User: The target is ribonuclease HI from Pelotomaculum: MGLPDTMHTYTIYCDGSVLPHRQGKPSFAAFAACRGNTVVAEWSGRIEAVDVTAAELQAILEALQWAAGRRAKGVQVFTDSKAAVLTIQGRRLEKYMEILWQIRSLVKTLKASVNWVPREMNAYADGLCRKAARKYQQ

The starting minibinder is: NYNFLEEGEMLRKLFPEFSKDFLEFLERVISGELSKEEALEELEKHKKRAERLPKFAKLFYDVVEFELRENGVEGIRSQ

Co-folded model of the target and the binder:
């Protein structure tokens, strides 16, 4: 028997980036999961993304996959990318089709939301993403 | 707002050899032809046929199962 299924709520901040002028356009994503005002988990890493919006979407997907592994409910995901939020909400753009299908599926099963926040409210996740990029360049 | 037939169009676009049968199944659930238990039994057969699909596509079959178990056939029909 695993841990009891509890109603854990998380606020998860996400960021994605692309270095467009470097060979291979290396891309990075990060998230920070919070319970209340406390960061309880964080992740960052190199990813594959065709553009910056794809990198932002990948960060959101990583956060949702993490939350699914925790059996979380009431998950609020935050991003500073209006493009990512609008793309998730309504557009079925072919170049994001596979990642959007996954995001929408997880939003459905986790009863999650994906919300925009101003960039200054996303500084922690942005910092994780920049740290990943610096590590790559070493 | 999640619409099962609209999300199922991704299956038609990406994996057409699986889509006709599965979308037809969803339409039968929506029309009221199948009870919850009948739908879950038939879904299991679809999942077995789809076992070679990539993980991201198989997730959609899991969402259908989730909805059937949570809200019955009415959950698939909403929207």
């Amino acid at each position: 028997m695993g841990l009891p299924d509890t109603m854990h709520t998380y606020t998860i901040y996400c960021d994605g980036s692309v270095l467009p002028h470097r060979q291979g356009k290396p891309s990075f994503a990060a998230f920070a999961a919070c319970r209340g005002n406390t960061v309880v988990a964080e992740w960052s890493g190199r990813i594959e993304a065709v553009d910056v919006t794809a990198a932002e979407l990948q960060a959101i997907l990583e956060a949702l996959q993490w939350a699914a592994g925790r059996r979380a409910k009431g998950v609020q995901v935050f991003t500073d990318s209006k493009a990512a939020v609008l793309t998730i909400q309504g557009r079925r753009l072919e170049k994001y089709m596979e990642i959007l299908w996954q995001i929408r599926s997880l939003v459905k099963t986790l009863k999650a939301s994906v919300n925009w926040v101003p960039r200054e409210m996303n500084a922690y996740a942005d910092g994780l993403c920049r740290k990943a990029a610096r590590k790559y360049q070493q | 707002n999640y619409n099962f037939l609209e999300e199922g169009e991704m299956l038609r676009k990406l994996f057409p050899e699986f889509s006709k049968d599965f979308l037809e199944f969803l339409e039968r659930v929506i029309s009221g032809e199948l009870s919850k238990e009948e739908a879950l039994e038939e879904l299991e057969k679809h999942k077995k046929r789809a076992e070679r699909l990539p993980k991201f596509a198989k997730l959609f079959y899991d969402v259908v199962e989730f909805e059937l178990r949570e809200n019955g056939v009415e959950g698939i029909r909403s929207q």

How does it sit?

Reply: Every structure and binding effect here is a prediction, with nothing measured. The binder lays its first and fourth helices against a target helix. Binder residues Met10, Leu11, Leu14, Phe56, Ala57 and Phe60 surround the target's Trp101, while Leu59, Val63 and Phe66 continue along the helix toward the target's Thr109. At the edges, the binder's Glu6 and Glu7 form salt bridges with target Arg92, and its Glu67 with target Lys108.

User: Should I prioritize a mutant with proline in place of Leu59 and phenylalanine in place of Val63?

Reply: No, predicted binding falls sharply. These fourth-helix residues cover the target around Ser105, and the mutant has no reliable placement. Proline may distort the helix, or phenylalanine may crowd the surface.

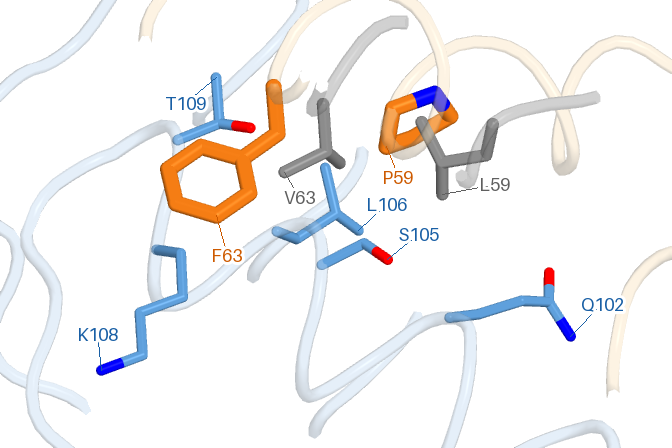
Proline in place of Leu59 and phenylalanine in place of Val63 near target Ser105, Leu106 and Lys108, with old side chains gray, new ones orange and target residues blue. In every panel, a dashed line is a polar contact in that particular model; the text goes by what most predictions agree on, which may be fewer bonds.

User: Are threonine in place of Glu7 and methionine in place of Ala57 likely to harm binding?

Reply: Yes, the predicted harm is large. Glu7, in the first helix, pairs with target Arg92 and makes a backbone hydrogen bond with Trp101, which the binder's Ala57 also touches. Threonine removes the charge, methionine adds bulk, and the pose becomes uncertain.

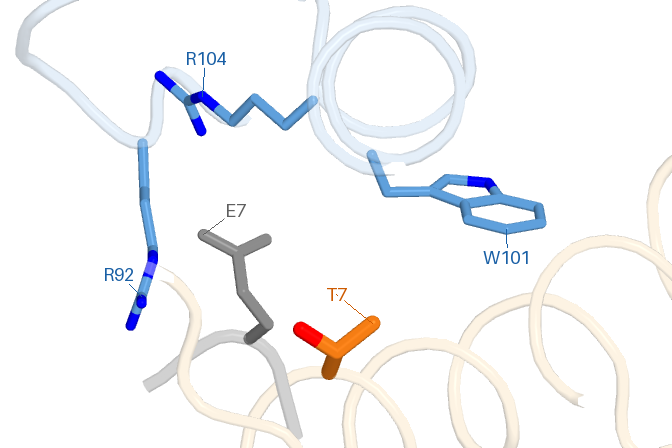
Threonine in place of Glu7, near target Arg92, Trp101 and Arg104.

User: Do leucine in place of Glu7 and phenylalanine in place of Glu67 give better affinity?

Reply: No, far poorer predicted affinity. Neither hydrophobic replacement can form the salt bridges to target Arg92 and Lys108, which may explain why no convincing complex emerges.

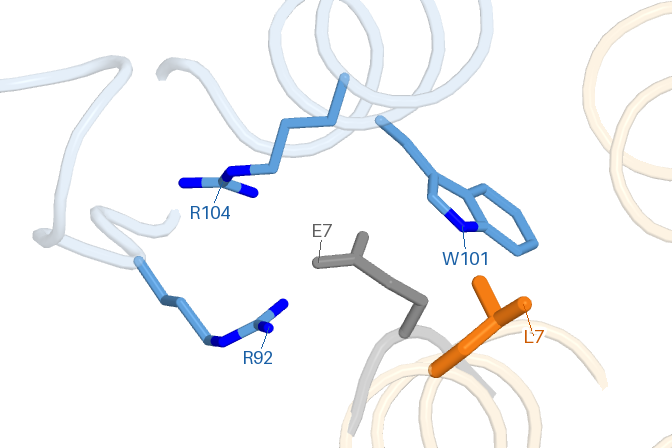
Leucine in place of Glu7, overlaid on the earlier pose near target Arg92, Trp101 and Arg104.

User: Do tryptophan in place of Tyr2 and tyrosine in place of Phe56 make a stronger partner?

Reply: No, a much weaker one in the model. Tyr2, in the opening loop, leans on target Arg104 and Lys108, while Phe56 meets target Glu98, Trp101 and Gln102. Both side chains grow, perhaps beyond the available room, and the docking becomes unreliable.

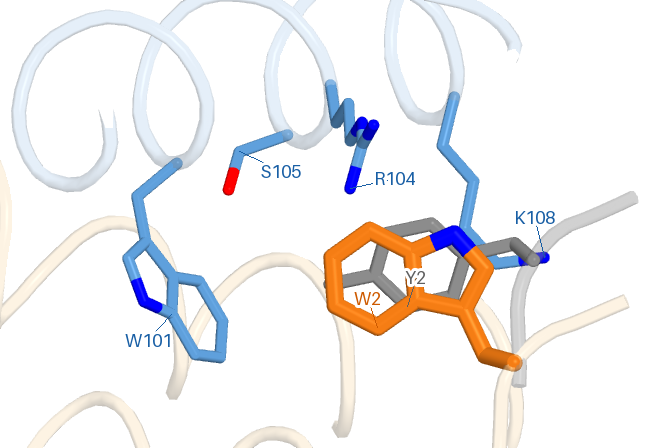
Tryptophan in place of Tyr2, near target Arg104 and Lys108.

User: Would arginine in place of Phe56 with leucine in place of Phe60 be preferred over the current lead?

Reply: No, the current lead is expected to bind far better. Both rings rest against the target's Trp101. Adding a charge and shrinking its neighbor plausibly spoils that hydrophobic cover, and the mutant finds no settled position.

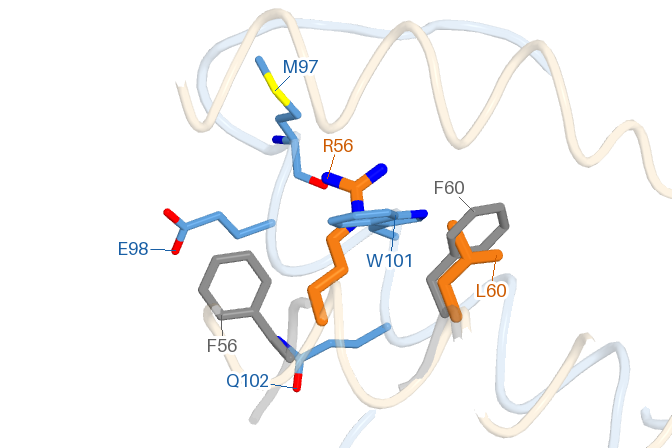
Arginine in place of Phe56 and leucine in place of Phe60, overlaid on the earlier pose near target Glu98, Trp101 and Gln102.

User: Are arginine in place of Leu14 and asparagine in place of Phe56 bad news?

Reply: Yes, predicted binding suffers badly, with no dependable pose. Leu14 lies against target Met97 and Trp101. Both edits bring polar groups into this greasy patch, where shedding water is probably costly.

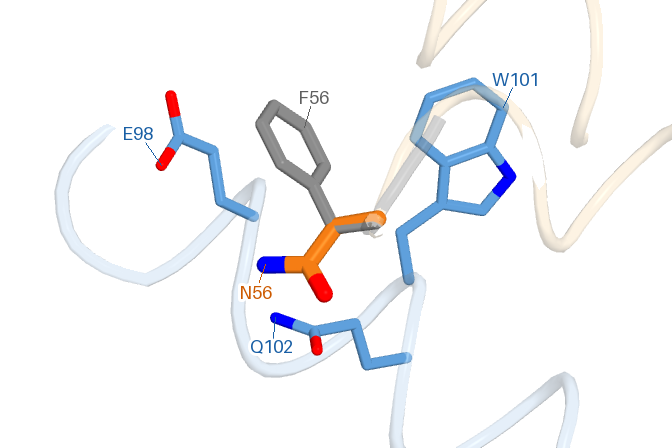
Asparagine in place of Phe56, overlaid on the earlier pose near target Glu98, Trp101 and Gln102.

User: Should I prioritize arginine in place of Phe4 with tyrosine in place of Leu11?

Reply: No, modelled binding drops steeply and the placement is unclear. In the first helix, Phe4 touches target Lys108 and Leu11 touches target Trp101. Arginine could repel the lysine, and tyrosine may not fit the leucine's space.

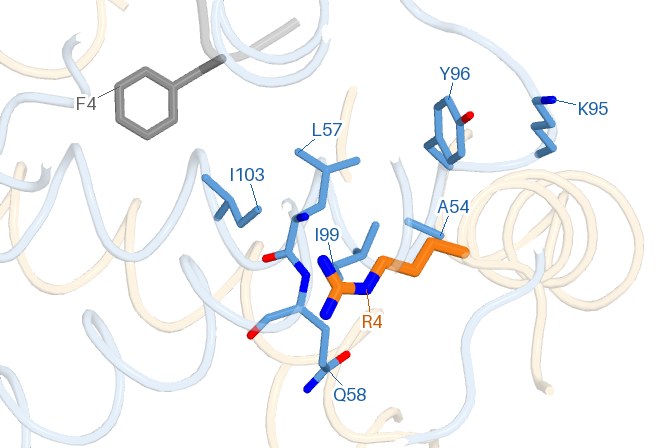
Arginine in place of Phe4, overlaid on the earlier pose with target residues including Lys95, Tyr96 and Ile99.

User: Are glutamine in place of Glu7 and tyrosine in place of Phe60 likely to hurt?

Reply: Yes, they are predicted to hurt greatly, leaving the pose in doubt. The shapes change little, but glutamine lacks the charge that attracts target Arg92, and tyrosine adds a hydroxyl beside target Trp101. Either could be responsible.

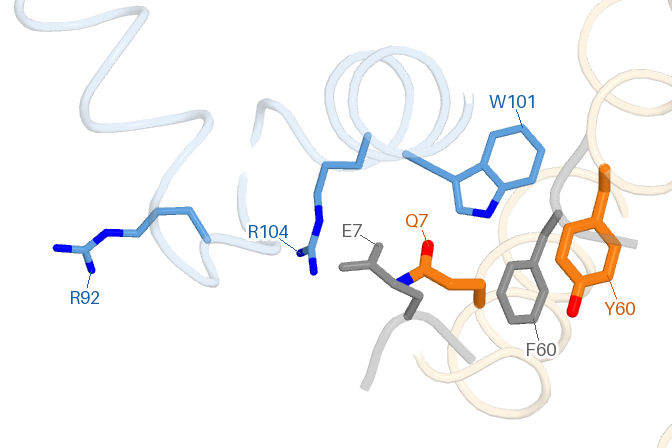
Glutamine in place of Glu7 and tyrosine in place of Phe60, near target Arg92, Trp101 and Arg104.

User: Do alanine in place of Glu41 and aspartate in place of Phe66 improve affinity?

Reply: Yes, predicted affinity is better, and this mutant becomes the current lead. Position 41, in the third helix, has no lasting target contact either way. Asp66 only grazes target Thr109, where the phenylalanine rested, and the binder's Val63 loses that contact. However, the binder's Glu70 gains a salt bridge to target Lys111. An acid may suit this lysine-rich edge, though the two edits aren't separated.

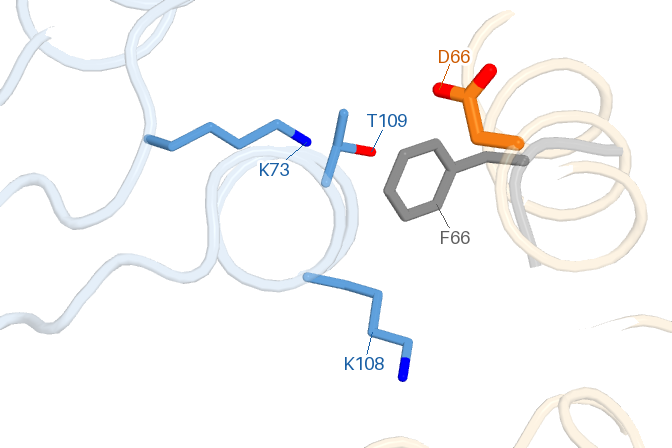
Aspartate in place of Phe66, near target Lys73, Lys108 and Thr109.

User: On that new lead, do glutamine in place of Glu6 and tryptophan in place of Leu11 make a stronger partner?

Reply: No, the computed partner is far weaker and lacks a trustworthy pose. Glutamine gives up the salt bridge to target Arg92, while tryptophan puts a bulky ring where leucine fits against target Trp101, possibly crowding it.

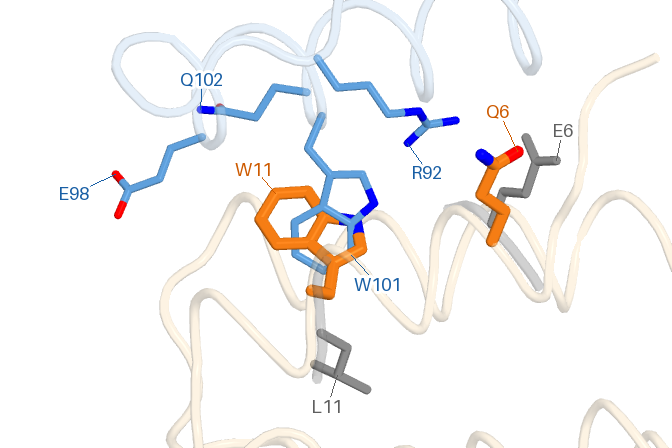
Glutamine in place of Glu6 and tryptophan in place of Leu11, overlaid on the earlier pose near target Arg92 and Trp101.

User: Would aspartate in place of Glu17 with phenylalanine in place of Ala50 be preferred?

Reply: No, the current lead is predicted to bind better. Neither position, in a loop and the third helix respectively, keeps contact with the target before or after. The binder's Glu7 stops resting on target Arg104, but the contacts don't show why.

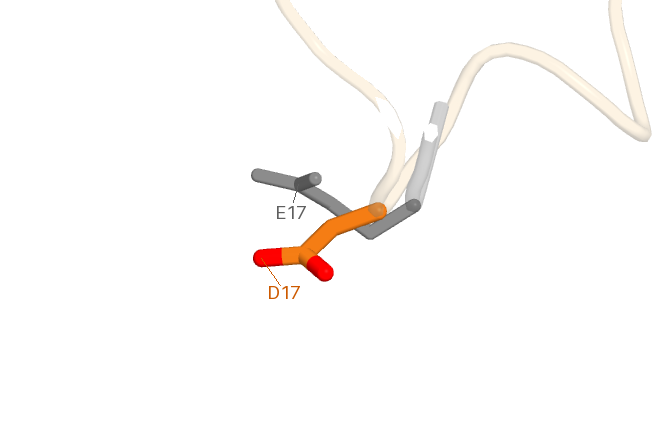
Aspartate in place of Glu17, with no target residue near enough to draw.

User: Are aspartate in place of Glu7 and tryptophan in place of Ala57 bad news?

Reply: Yes, expected binding suffers heavily, and no clear docking remains. In the current lead, Glu7 bridges target Arg92 and Arg104. Aspartate keeps the charge but may fall short, while tryptophan may overfill the alanine's spot beside target Trp101.

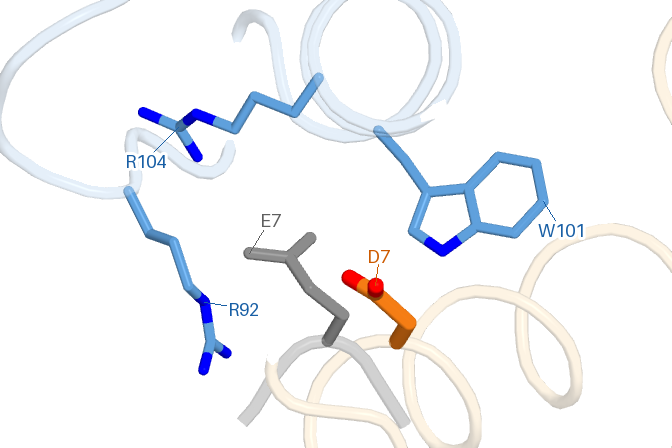
Aspartate in place of Glu7, near target Arg92, Trp101 and Arg104.

User: Should I prioritize lysine in place of Glu6 with methionine in place of Phe56?

Reply: Yes, predicted binding rises, making this the current lead. Lys6 merely brushes target Arg92, so that position's salt bridge appears dispensable. Met56 keeps the contacts with target Glu98, Trp101 and Gln102, perhaps fitting better because it is flexible and still hydrophobic. The binder's Asp66 gains a hydrogen bond to target Thr109, while its Ala57 leaves Trp101. Neither edit can take sole credit.

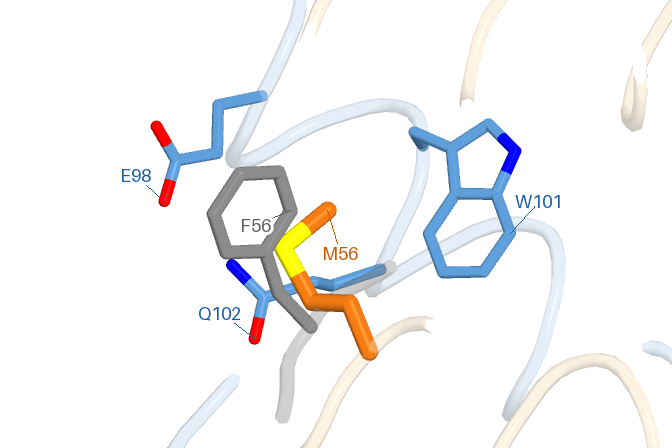
Methionine in place of Phe56, near target Glu98, Trp101 and Gln102.

User: Are valine in place of Phe15 and asparagine in place of Asp62 likely to be harmful?

Reply: No, they are predicted to help, and both join the current lead. Loop position 15 makes no persistent target contact, and Asn62, in the fourth helix, just skims target Thr109. The benefit may be indirect: the binder's Val63 regains Thr109 and its Asp66 forms a salt bridge with target Lys73, although its Glu7 loses packing against target Trp101.

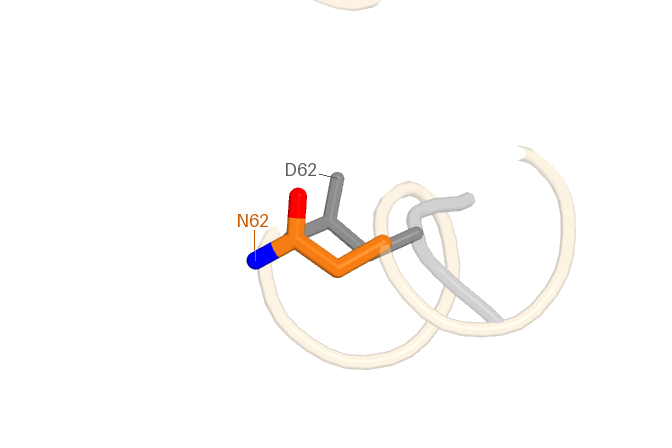
Asparagine in place of Asp62, with no target residue near enough to draw.

User: Do proline in place of Leu11 and arginine in place of Glu67 give better affinity?

Reply: No, modelled affinity is much poorer, with no credible placement. Proline may disrupt the first helix where it meets target Trp101, and arginine sets a positive charge opposite target Lys108, the glutamate's partner.

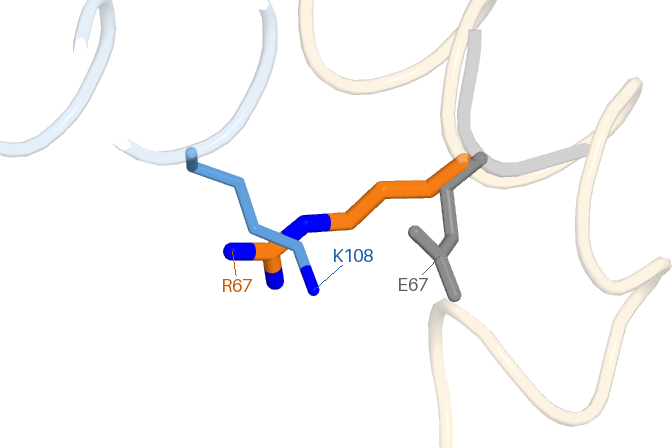
Arginine in place of Glu67, overlaid on the earlier pose near target Lys108.

User: Do aspartate in place of Asn1 and leucine in place of Glu7 make a stronger partner?

Reply: No, a far weaker one is predicted, and its position is unresolved. Asn1 makes a backbone hydrogen bond with target Arg104, which aspartate could in principle keep. Leucine seems the likelier problem, since its side chain can neither pair with target Arg92 nor hydrogen-bond to Trp101.

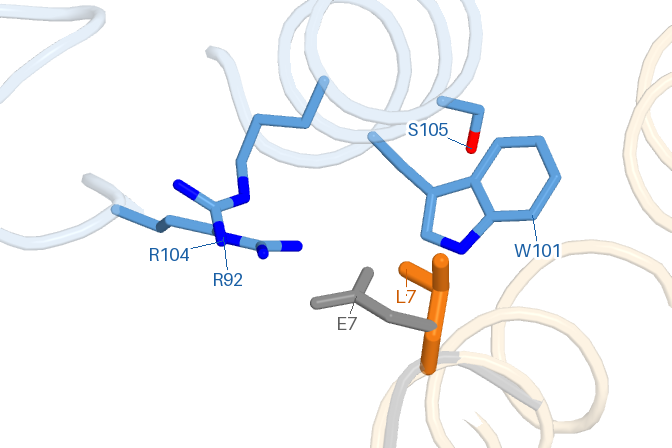
Leucine in place of Glu7, overlaid on the earlier pose near target Arg92, Trp101 and Arg104.

User: Would tryptophan in place of Leu11 with arginine in place of Glu67 be preferred?

Reply: No, the predictions strongly favor the current lead. Possible crowding at target Trp101 comes together with likely repulsion from target Lys108, and the mutant settles nowhere convincingly.

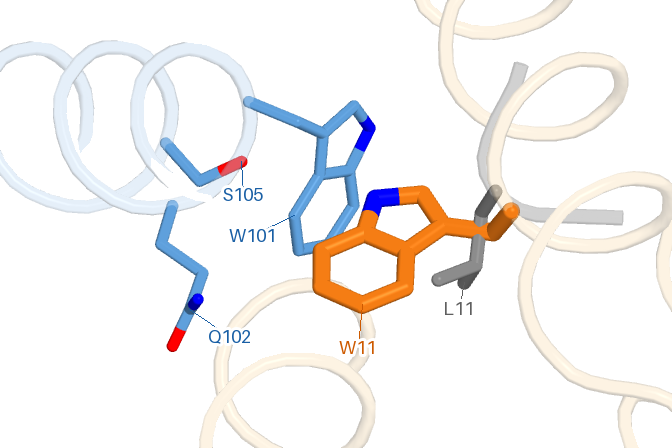
Tryptophan in place of Leu11, overlaid on the earlier pose near target Trp101, Gln102 and Ser105.

User: Are methionine in place of Leu11 and phenylalanine in place of Met56 bad news?

Reply: Yes, predicted binding suffers greatly, although the mutant still docks. Both positions keep their target contacts, including Trp101, and the binder's Glu7 rests against that ring again. Farther away, the binder's Val63 loses target Thr109 and its Asp66 loses target Lys73. A changed fit at the center may shift the fourth helix, but that is an inference.

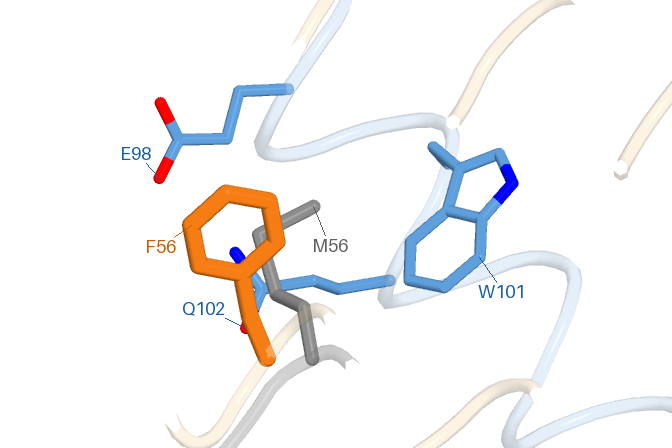
Phenylalanine in place of Met56, near target Glu98, Trp101 and Gln102.

User: Should I prioritize arginine in place of Glu7 with valine in place of Leu11?

Reply: No, computed binding falls a long way, and the pose is ill-defined. Arginine probably repels target Arg92, while the shorter valine may leave a gap beside target Trp101.

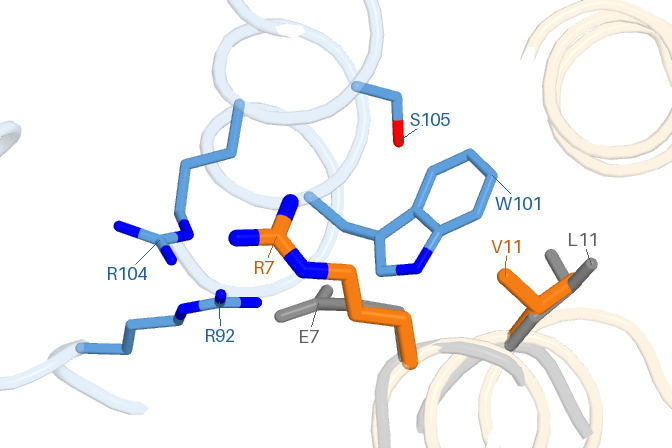
Arginine in place of Glu7 and valine in place of Leu11, overlaid on the earlier pose near target Arg92 and Trp101.

User: Which design is best overall, and what does this target want?

Reply: The best design carries Lys6, Val15, Ala41, Met56, Asn62 and Asp66. It has a confidently modelled interface and is predicted to bind far better than the start: NYNFLKEGEMLRKLVPEFSKDFLEFLERVISGELSKEEALAELEKHKKRAERLPKMAKLFYNVVEDELRENGVEGIRSQ

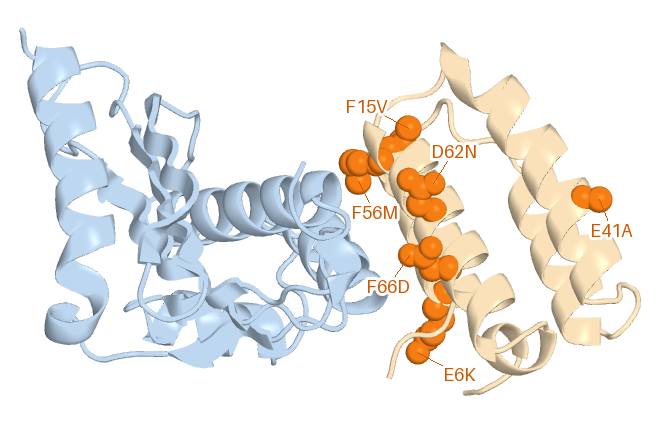
The final complex, with the target pale blue, the binder pale orange and side chains that differ from the start as orange spheres.

The predictions favor a close hydrophobic fit around the target's Trp101, supplied by the binder's Met10, Leu11, Leu14, Met56 and Phe60, with Leu59 and Val63 covering the target helix farther along. They also favor acids at the rim: binder Glu7 facing target Arg92, Asp66 facing Lys73, Glu67 facing Lys108 and Glu70 facing Lys111. Binder position 6, by contrast, can do without its acid.

Every mutant that replaces the binder's Glu7, Leu11, Phe60 or Glu67 is predicted to bind far worse. Because edits come in pairs, the blame on any one is tentative. Still, the predictions favor keeping those residues and avoiding proline in the contact helices, extra bulk or polar groups in the hydrophobic patch, and positive charges at binder positions 7 and 67.